How does a binder grip a surface where oily side chains sit among charged ones? It has to cover the nonpolar parts while repaying any polar group it takes out of water. That is the problem posed by our site, a patch of helices and loops on a helix-turn-helix domain-containing protein from Providencia. Our binder is a nanobody, numbered sequentially along its chain.

Here is the target: MKSNIDVSILISNELKKLREKTGLTTKEFSEIIKKKPQQLYRYEKGVNRIDIDTVIIYLRALDILPIDFFEEIDQKIELKKSNERFF

And here is the starting design: QVQLVESGGGLVQAGGSLRLSCAASRRSDSIHQMAWFRQAPGKEREFVAKIILKIGKKTYGDSVKGRFTISRDNAEYLVYLQMDSLKPEDTAVYYCAAGKRLMASVSEENFDYWGQGTQVTVSS

Structure prediction before any mutation:
Amino acid sequence: MKSNIDVSILISNELKKLREKTGLTTKEFSEIIKKKPQQLYRYEKGVNRIDIDTVIIYLRALDILPIDFFEEIDQKIELKKSNERFF
Amino acid sequence: QVQLVESGGGLVQAGGSLRLSCAASRRSDSIHQMAWFRQAPGKEREFVAKIILKIGKKTYGDSVKGRFTISRDNAEYLVYLQMDSLKPEDTAVYYCAAGKRLMASVSEENFDYWGQGTQVTVSS
């Protein structure tokens, strides 16, 4: 059983959830952050690994401090490690 | 620091029209949406309309849908509210607001900057 956690996918999933709270489609949000819609769609579907510059631009459009976002990501990583150890 | 100043309020007969303007003291890249709220005497402040600045997407409160239009100047630091088919129930102080967060909710706490308001009075 793999113990590796794909952090890029976890980050993309959390960013997608945050975008959905805005009520904006992937296309509309891509226009706000000045990315091509297909590029953002591929990030959110996990087809392409998201780069750190795009993560920061995403968070700035949401007015979320990067430190707060990554603290949440770290907590989710630790929870996944704990669940894997029980099984 | 962003300051918002409303103008264009006044007295108008029912069925008439007014156009409100909101000027921001400066453009800020961190502001993503602007909105109009209104408060009638003795009532809670209510959402009227908002616009997402970069893409022009508009949202309206149910009581004004079809009668009011929010818009933005090409310079991107002026926002307008065109109010048509005005009713006495539209009488209120109208406030301009600006927000750094993009949220589907139109709650007041999603807006960081507020103008002092402009009076709109619609007579029978």

All structures and effects here come from computation, not experiment.

At the start, the binder's CDR1 touches target A61, and CDR2 lies against target L24, E28, E31 and I32. CDR3 reaches from target K21 and T22 to D63. Each variant is made from the running best and compared with it.

## Variant 1: position 101

We begin in CDR3 with R101S, where the arginine rests against target D63. For this binder, the edit is predicted to help binding, and it carries forward. The serine hydrogen-bonds to the backbone of target L62. Next door, binder L102 gains contacts with target L24 and F29, plus a backbone hydrogen bond with A61. The smaller residue probably lets the loop settle closer.

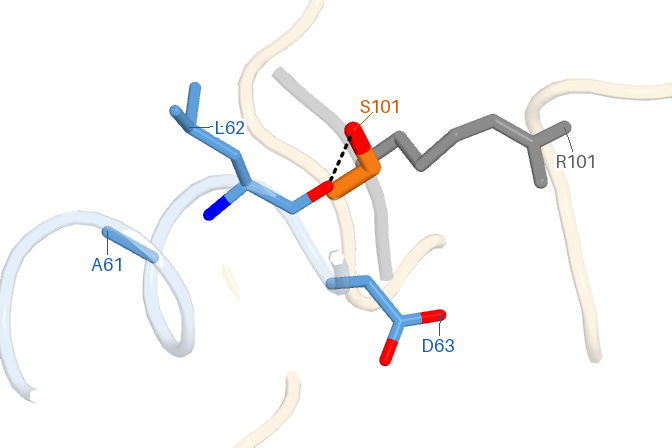
R101S near target A61, L62 and D63, with the old side chain in gray, the new one in orange and target residues in blue. Here and below, any dashes link polar atoms that lie close in one sampled model; the discussion ignores those that don't recur across predictions.

## Variant 2: positions 103 and 106

Next is M103G+V106T in CDR3. The methionine lies against target K21 and L62, while the valine has no steady contact. Were the binder to take on both, we would expect a large loss of binding. Glycine only grazes target T22, threonine finds no partner, and binder S101, L102 and A104 lose hydrogen bonds to the target backbone. Losing methionine's bulk may loosen the loop, though neither edit is tested alone.

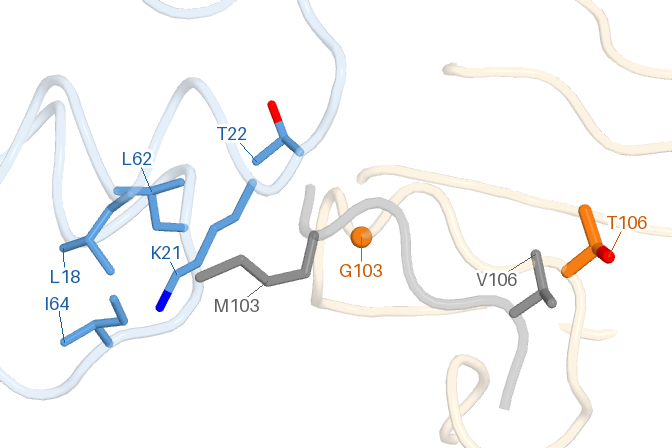
M103G+V106T with target K21, T22 and L62.

## Variant 3: position 104

A104T changes a CDR3 alanine that touches target T22 and bonds backbone to backbone with K21. The predicted consequence for complex formation: a large loss. Threonine still touches T22 and bonds to K21's backbone, but binder I55 loses target E31, and binder M103 loses target L62. A branched side chain may nudge the binder out of place.

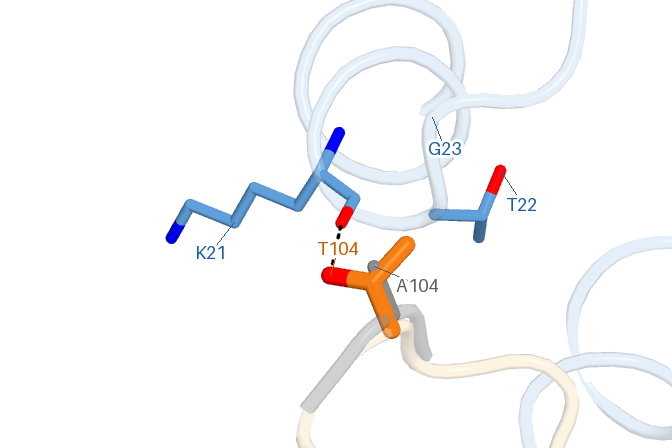
A104T beside target K21, T22 and G23.

## Variant 4: positions 52 and 57

In CDR2, consider I52Y+K57N. The isoleucine contacts target L24, and the lysine forms a salt bridge with target E28 and a hydrogen bond to G23's backbone. For this binder, the pair is predicted to hinder binding severely. Tyrosine keeps L24 and bonds to target T22's backbone, while asparagine bonds to E28. These neutral bonds may be poor compensation for the lysine's lost interactions, or the tyrosine may be too bulky.

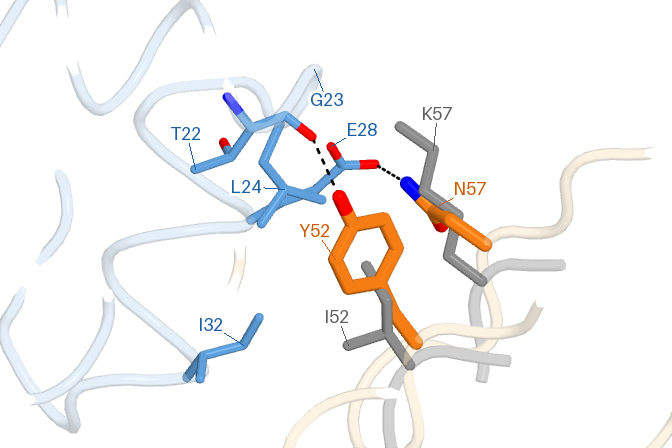
I52Y+K57N among target T22, G23, L24 and E28.

## Variant 5: positions 32 and 52

Now take H32F+I52V. The CDR1 histidine touches target A61, and the CDR2 isoleucine touches target L24. Were the binder to adopt these, the predicted result would be improved binding, so both join the running best. Phenylalanine spans target I32 and A61, valine just brushes target I32, and binder S101 now also nestles against target L62. A nonpolar ring plausibly suits this patch, but we cannot divide the credit between the edits.

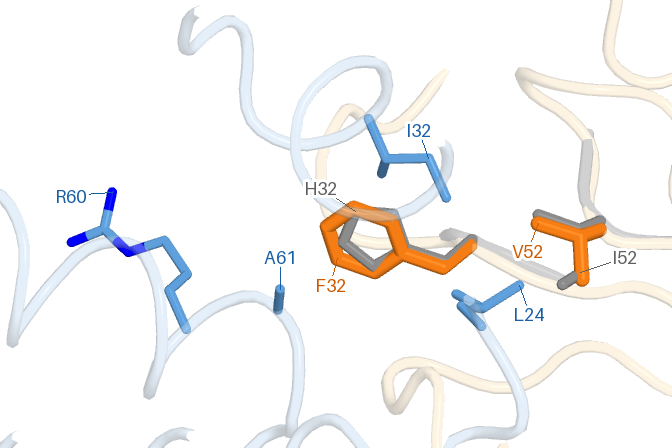
H32F+I52V with target L24, I32 and A61.

## Variant 6: position 52

V52N replaces that valine, with its light touch on target I32. The computed consequence is a large loss, with no reliable model of the complex. So faint a contact hardly explains this. Perhaps an amide is poorly accommodated beside target L24 and I32, or it disturbs CDR2 itself.

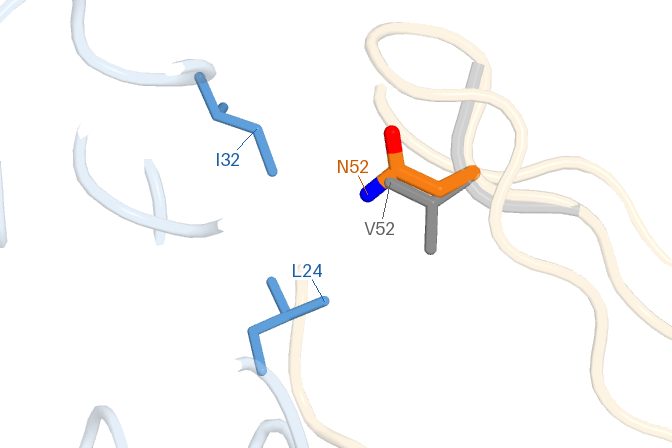
V52N near target L24 and I32.

## Variant 7: positions 32 and 102

Here is F32R+L102A. The phenylalanine covers target I32 and A61. The CDR3 leucine contacts both of those, along with T22, L24 and F29. For this binder, the edits are predicted to hinder binding greatly, and the binder's placement becomes uncertain. Adding a charge while shrinking the leucine probably leaves the nonpolar patch badly covered.

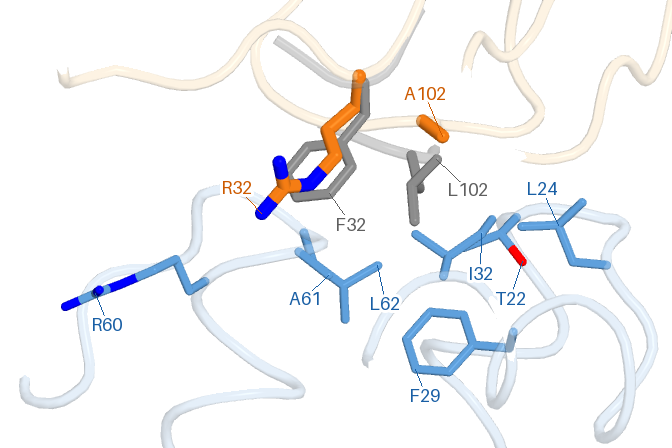
F32R+L102A laid onto the earlier design's pose, with target L24, F29, I32 and A61.

## Variant 8: positions 32 and 102

F32W+L102D changes the same two residues, which share target I32 and A61. With this pair, we would expect far weaker binding, and no trustworthy pose emerges. Burying aspartate among nonpolar side chains is likely costly. Tryptophan may also crowd the site, but we cannot judge it separately.

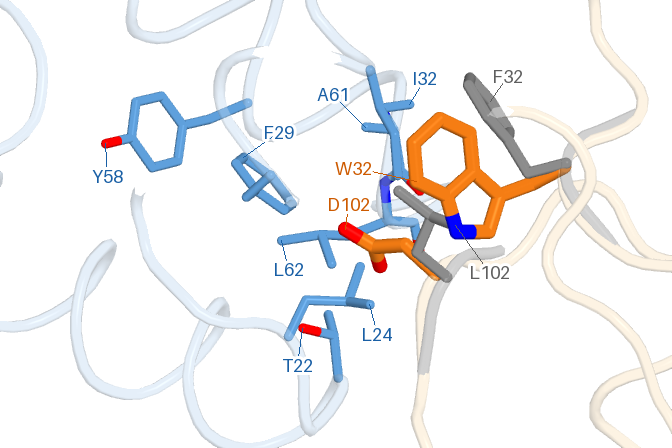
F32W+L102D laid onto the earlier design's pose, with target L24, F29, I32 and A61.

## Variant 9: positions 34 and 100

Next comes M34S+K100R. The CDR1 methionine makes no lasting target contact, and the CDR3 lysine leans on target D63. The predicted effect on complex formation is a gain, and both edits carry forward. Serine remains out of contact, while arginine adds a salt bridge to D63. Its broad guanidinium group pairs well with a carboxylate, a plausible explanation, although M34S could contribute indirectly.

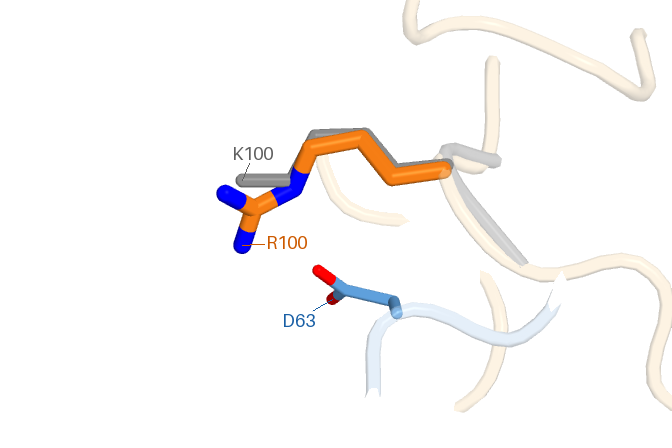
K100R beside target D63.

## Variant 10: positions 102 and 112

L102I+D112V alters two CDR3 residues. The leucine sits in the patch running from target T22 to A61, and the aspartate lies near the like-charged target D63. For this binder, the pair is predicted to weaken binding sharply. Isoleucine keeps most of leucine's contacts but misses T22, and binder S101 no longer packs against target L62. Valine removes the like charge and touches nothing steadily. Isoleucine's earlier branching may fit poorly, or the aspartate may help shape the loop.

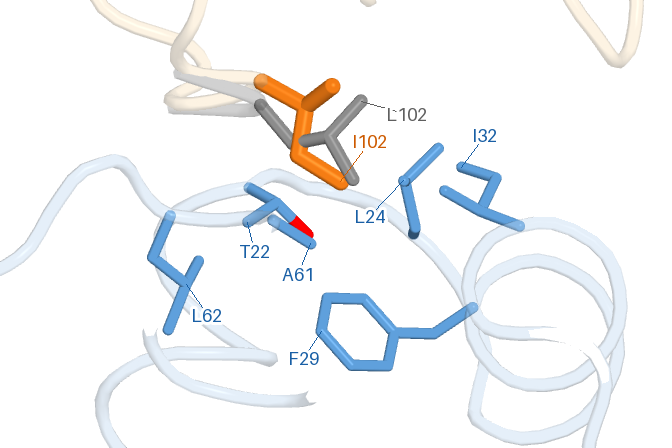
L102I among target T22, L24, F29, I32 and A61.

## Variant 11: positions 101 and 102

Consider S101M+L102M. The serine bonds to target L62's backbone, and the leucine, seated in the nonpolar patch, bonds to A61's. Were the binder to take these on, the modelled result would be a large loss of binding. Both bonds disappear. M101 skims target L62 and D63, and M102 keeps target T22, L24 and I32 but loses F29 and A61. Binder M103 also loses its contacts, while A104 gains a backbone bond to target T22, suggesting that the loop shifts.

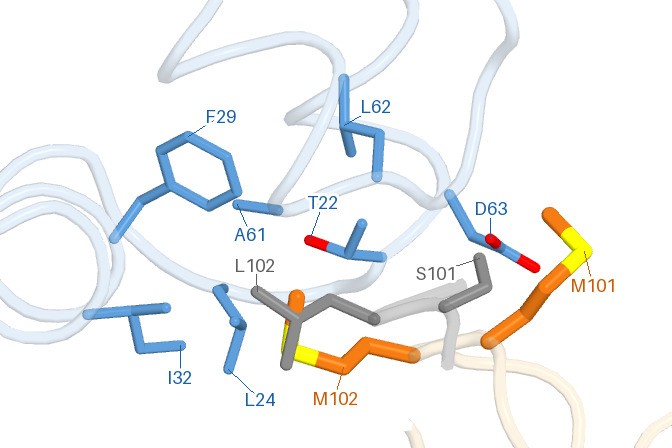
S101M+L102M with target L24, F29, I32, A61 and L62.

## Variant 12: positions 32 and 101

F32I+S101Y replaces the ring lying on target I32 and A61 and the serine bonded to target L62. The predicted consequence: a large loss, with no dependable bound structure. Tyrosine may be too big for serine's place, and isoleucine may cover less than the ring does. Either could be responsible.

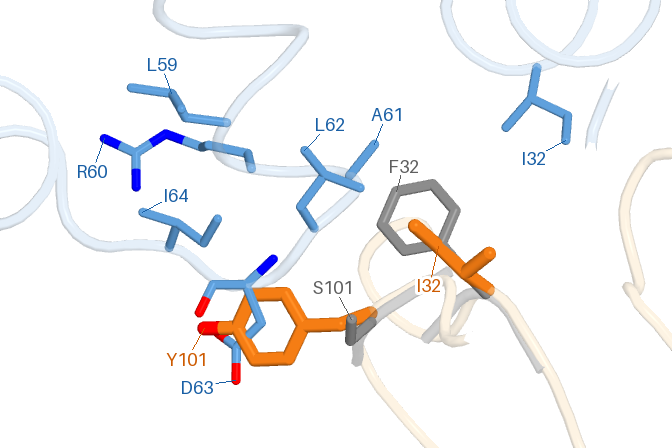
F32I+S101Y laid onto the earlier design's pose, with target I32, A61, L62 and D63.

## Variant 13: position 101

S101V changes only the serine that bonds to target L62's backbone. For this binder, the edit is predicted to hinder binding greatly, leaving the pose in doubt. Valine is fairly small, but it is branched and has no hydroxyl. This suggests that the position needs serine's hydrogen bond, its compact shape, or both.

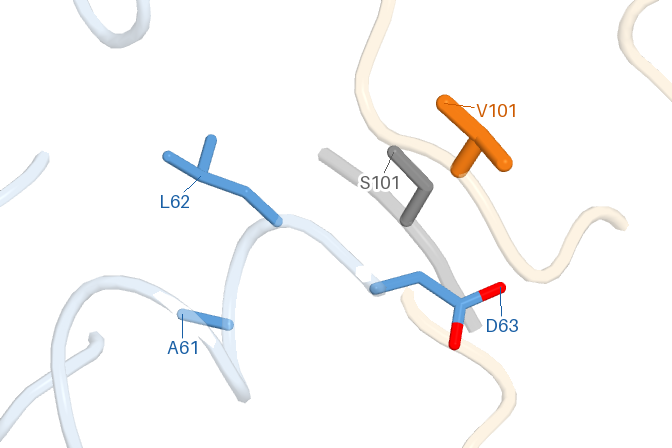
S101V near target A61, L62 and D63.

## Variant 14: positions 54 and 100

Now take K54L+R100T. The CDR2 lysine rests on target I32, and the arginine pairs with target D63. Were the binder to adopt both, we would expect much poorer binding, and the complex cannot be modelled with confidence. Threonine cannot form a salt bridge, which is a likely cost. The leucine's share is unknown.

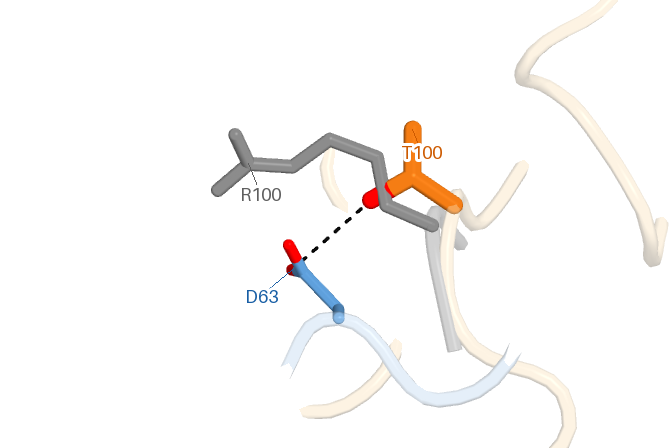
R100T beside target D63.

## Variant 15: positions 55 and 104

In I55L+A104I, the CDR2 isoleucine starts against target E28 and I32, and the alanine against target K21 and T22. The computed outcome is a large loss, without a convincing pose. As with threonine earlier, a branched residue at 104 may not fit, though I55L could add its own penalty.

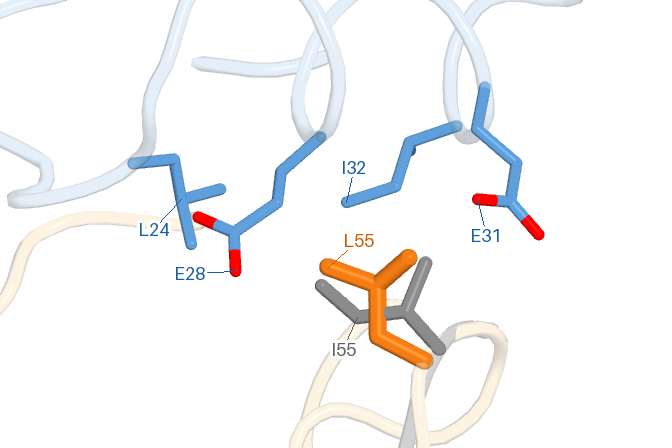
I55L with target L24, E28, E31 and I32.

## Variant 16: position 101

S101R puts the original arginine in place of the serine bonded to target L62. For this binder, the edit is predicted to hinder binding severely. Arginine touches target L62 and D63 but lacks that hydrogen bond. Binder F32 gains target R60, and A104 bonds to target T22. However, binder L102 loses both its packing and its backbone bond with target A61, and M103 loses target K21. Bulk here seems to unseat the neighboring residues.

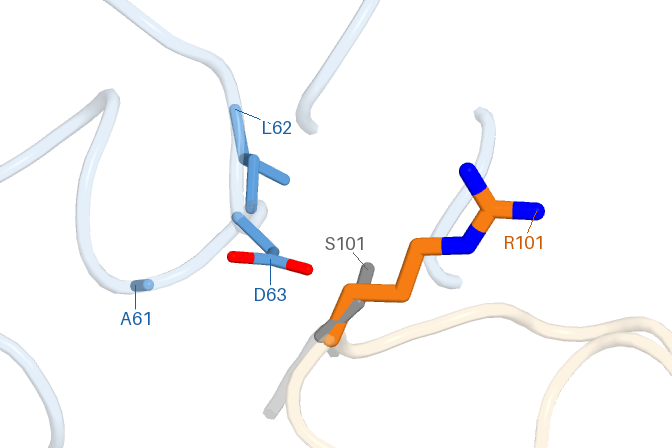
S101R near target A61, L62 and D63.

## Variant 17: position 57

K57H replaces the lysine that engages target E28 and the backbone of G23. With this edit, the predicted result would be a large loss of binding. Histidine scarcely reaches E28, and both the salt bridge and the hydrogen bond are gone. Being shorter and mostly neutral, it probably lacks the reach and charge needed here.

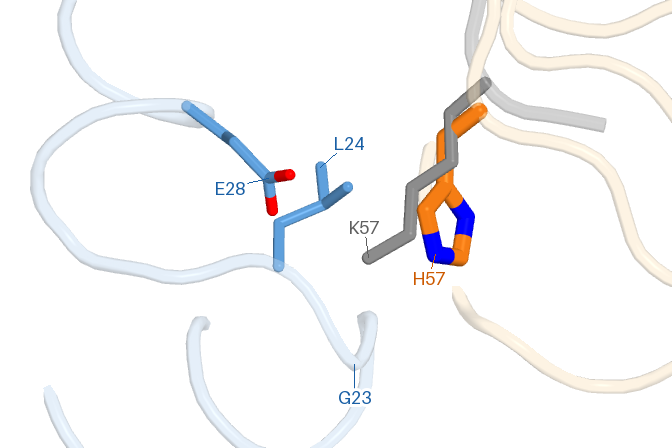
K57H with target G23, L24 and E28.

## Variant 18: positions 57 and 103

K57Y+M103D changes that same lysine, paired with target E28, and the methionine lying on target K21 and L62. The predicted consequence for complex formation: a large loss, with the binding geometry unresolved. Tyrosine offers E28 no positive charge, and aspartate would put a charge beside nonpolar L62. Both may contribute.

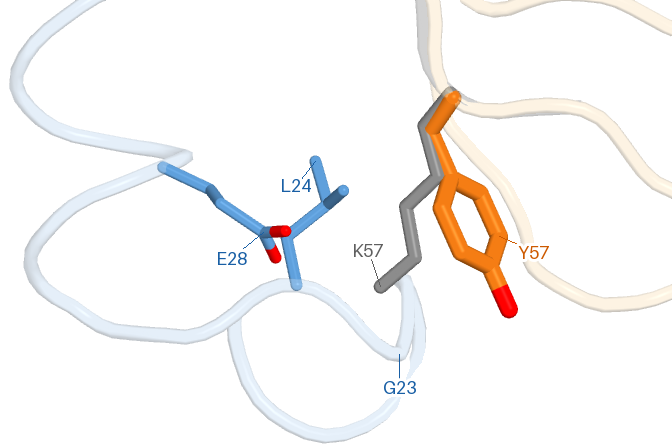
K57Y laid onto the earlier design's pose, with target G23, L24 and E28.

## What this target wants

The best design overall is variant 9, which carries H32F+M34S+I52V+K100R+R101S. It is predicted to bind far better than the start, with a confidently modelled interface.

Its sequence is: QVQLVESGGGLVQAGGSLRLSCAASRRSDSIFQSAWFRQAPGKEREFVAKIVLKIGKKTYGDSVKGRFTISRDNAEYLVYLQMDSLKPEDTAVYYCAAGRSLMASVSEENFDYWGQGTQVTVSS

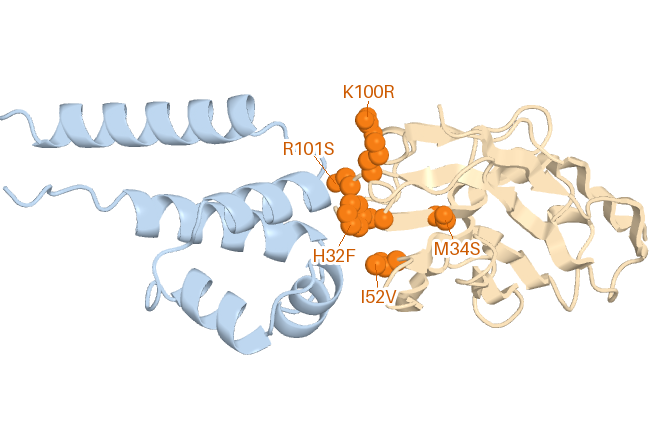
The whole final complex, with the target in pale blue, the binder in pale orange and the side chains that differ from the start as orange spheres.

The predictions favor a nonpolar center held close by backbone hydrogen bonds. Binder L102 covers target T22, L24, F29, I32 and A61, with binder F32 alongside and M103 against target K21 and L62. Every replacement of these three residues fares worse, though always in company with another edit. Flanking them, the predictions favor small residues: serine at 101, bonding to target L62's backbone, and alanine at 104, backbone to backbone with target K21.

At the edges, they favor long, positive side chains, with binder K57 for target E28 and G23, and binder R100 for target D63. Binder K54 and I55 add packing on target I32, and valine is preferred to asparagine at binder position 52.

The things to avoid, on these predictions, are bulk or branching at 101 and 104, short or neutral replacements for K57, and probably any charge in the nonpolar center.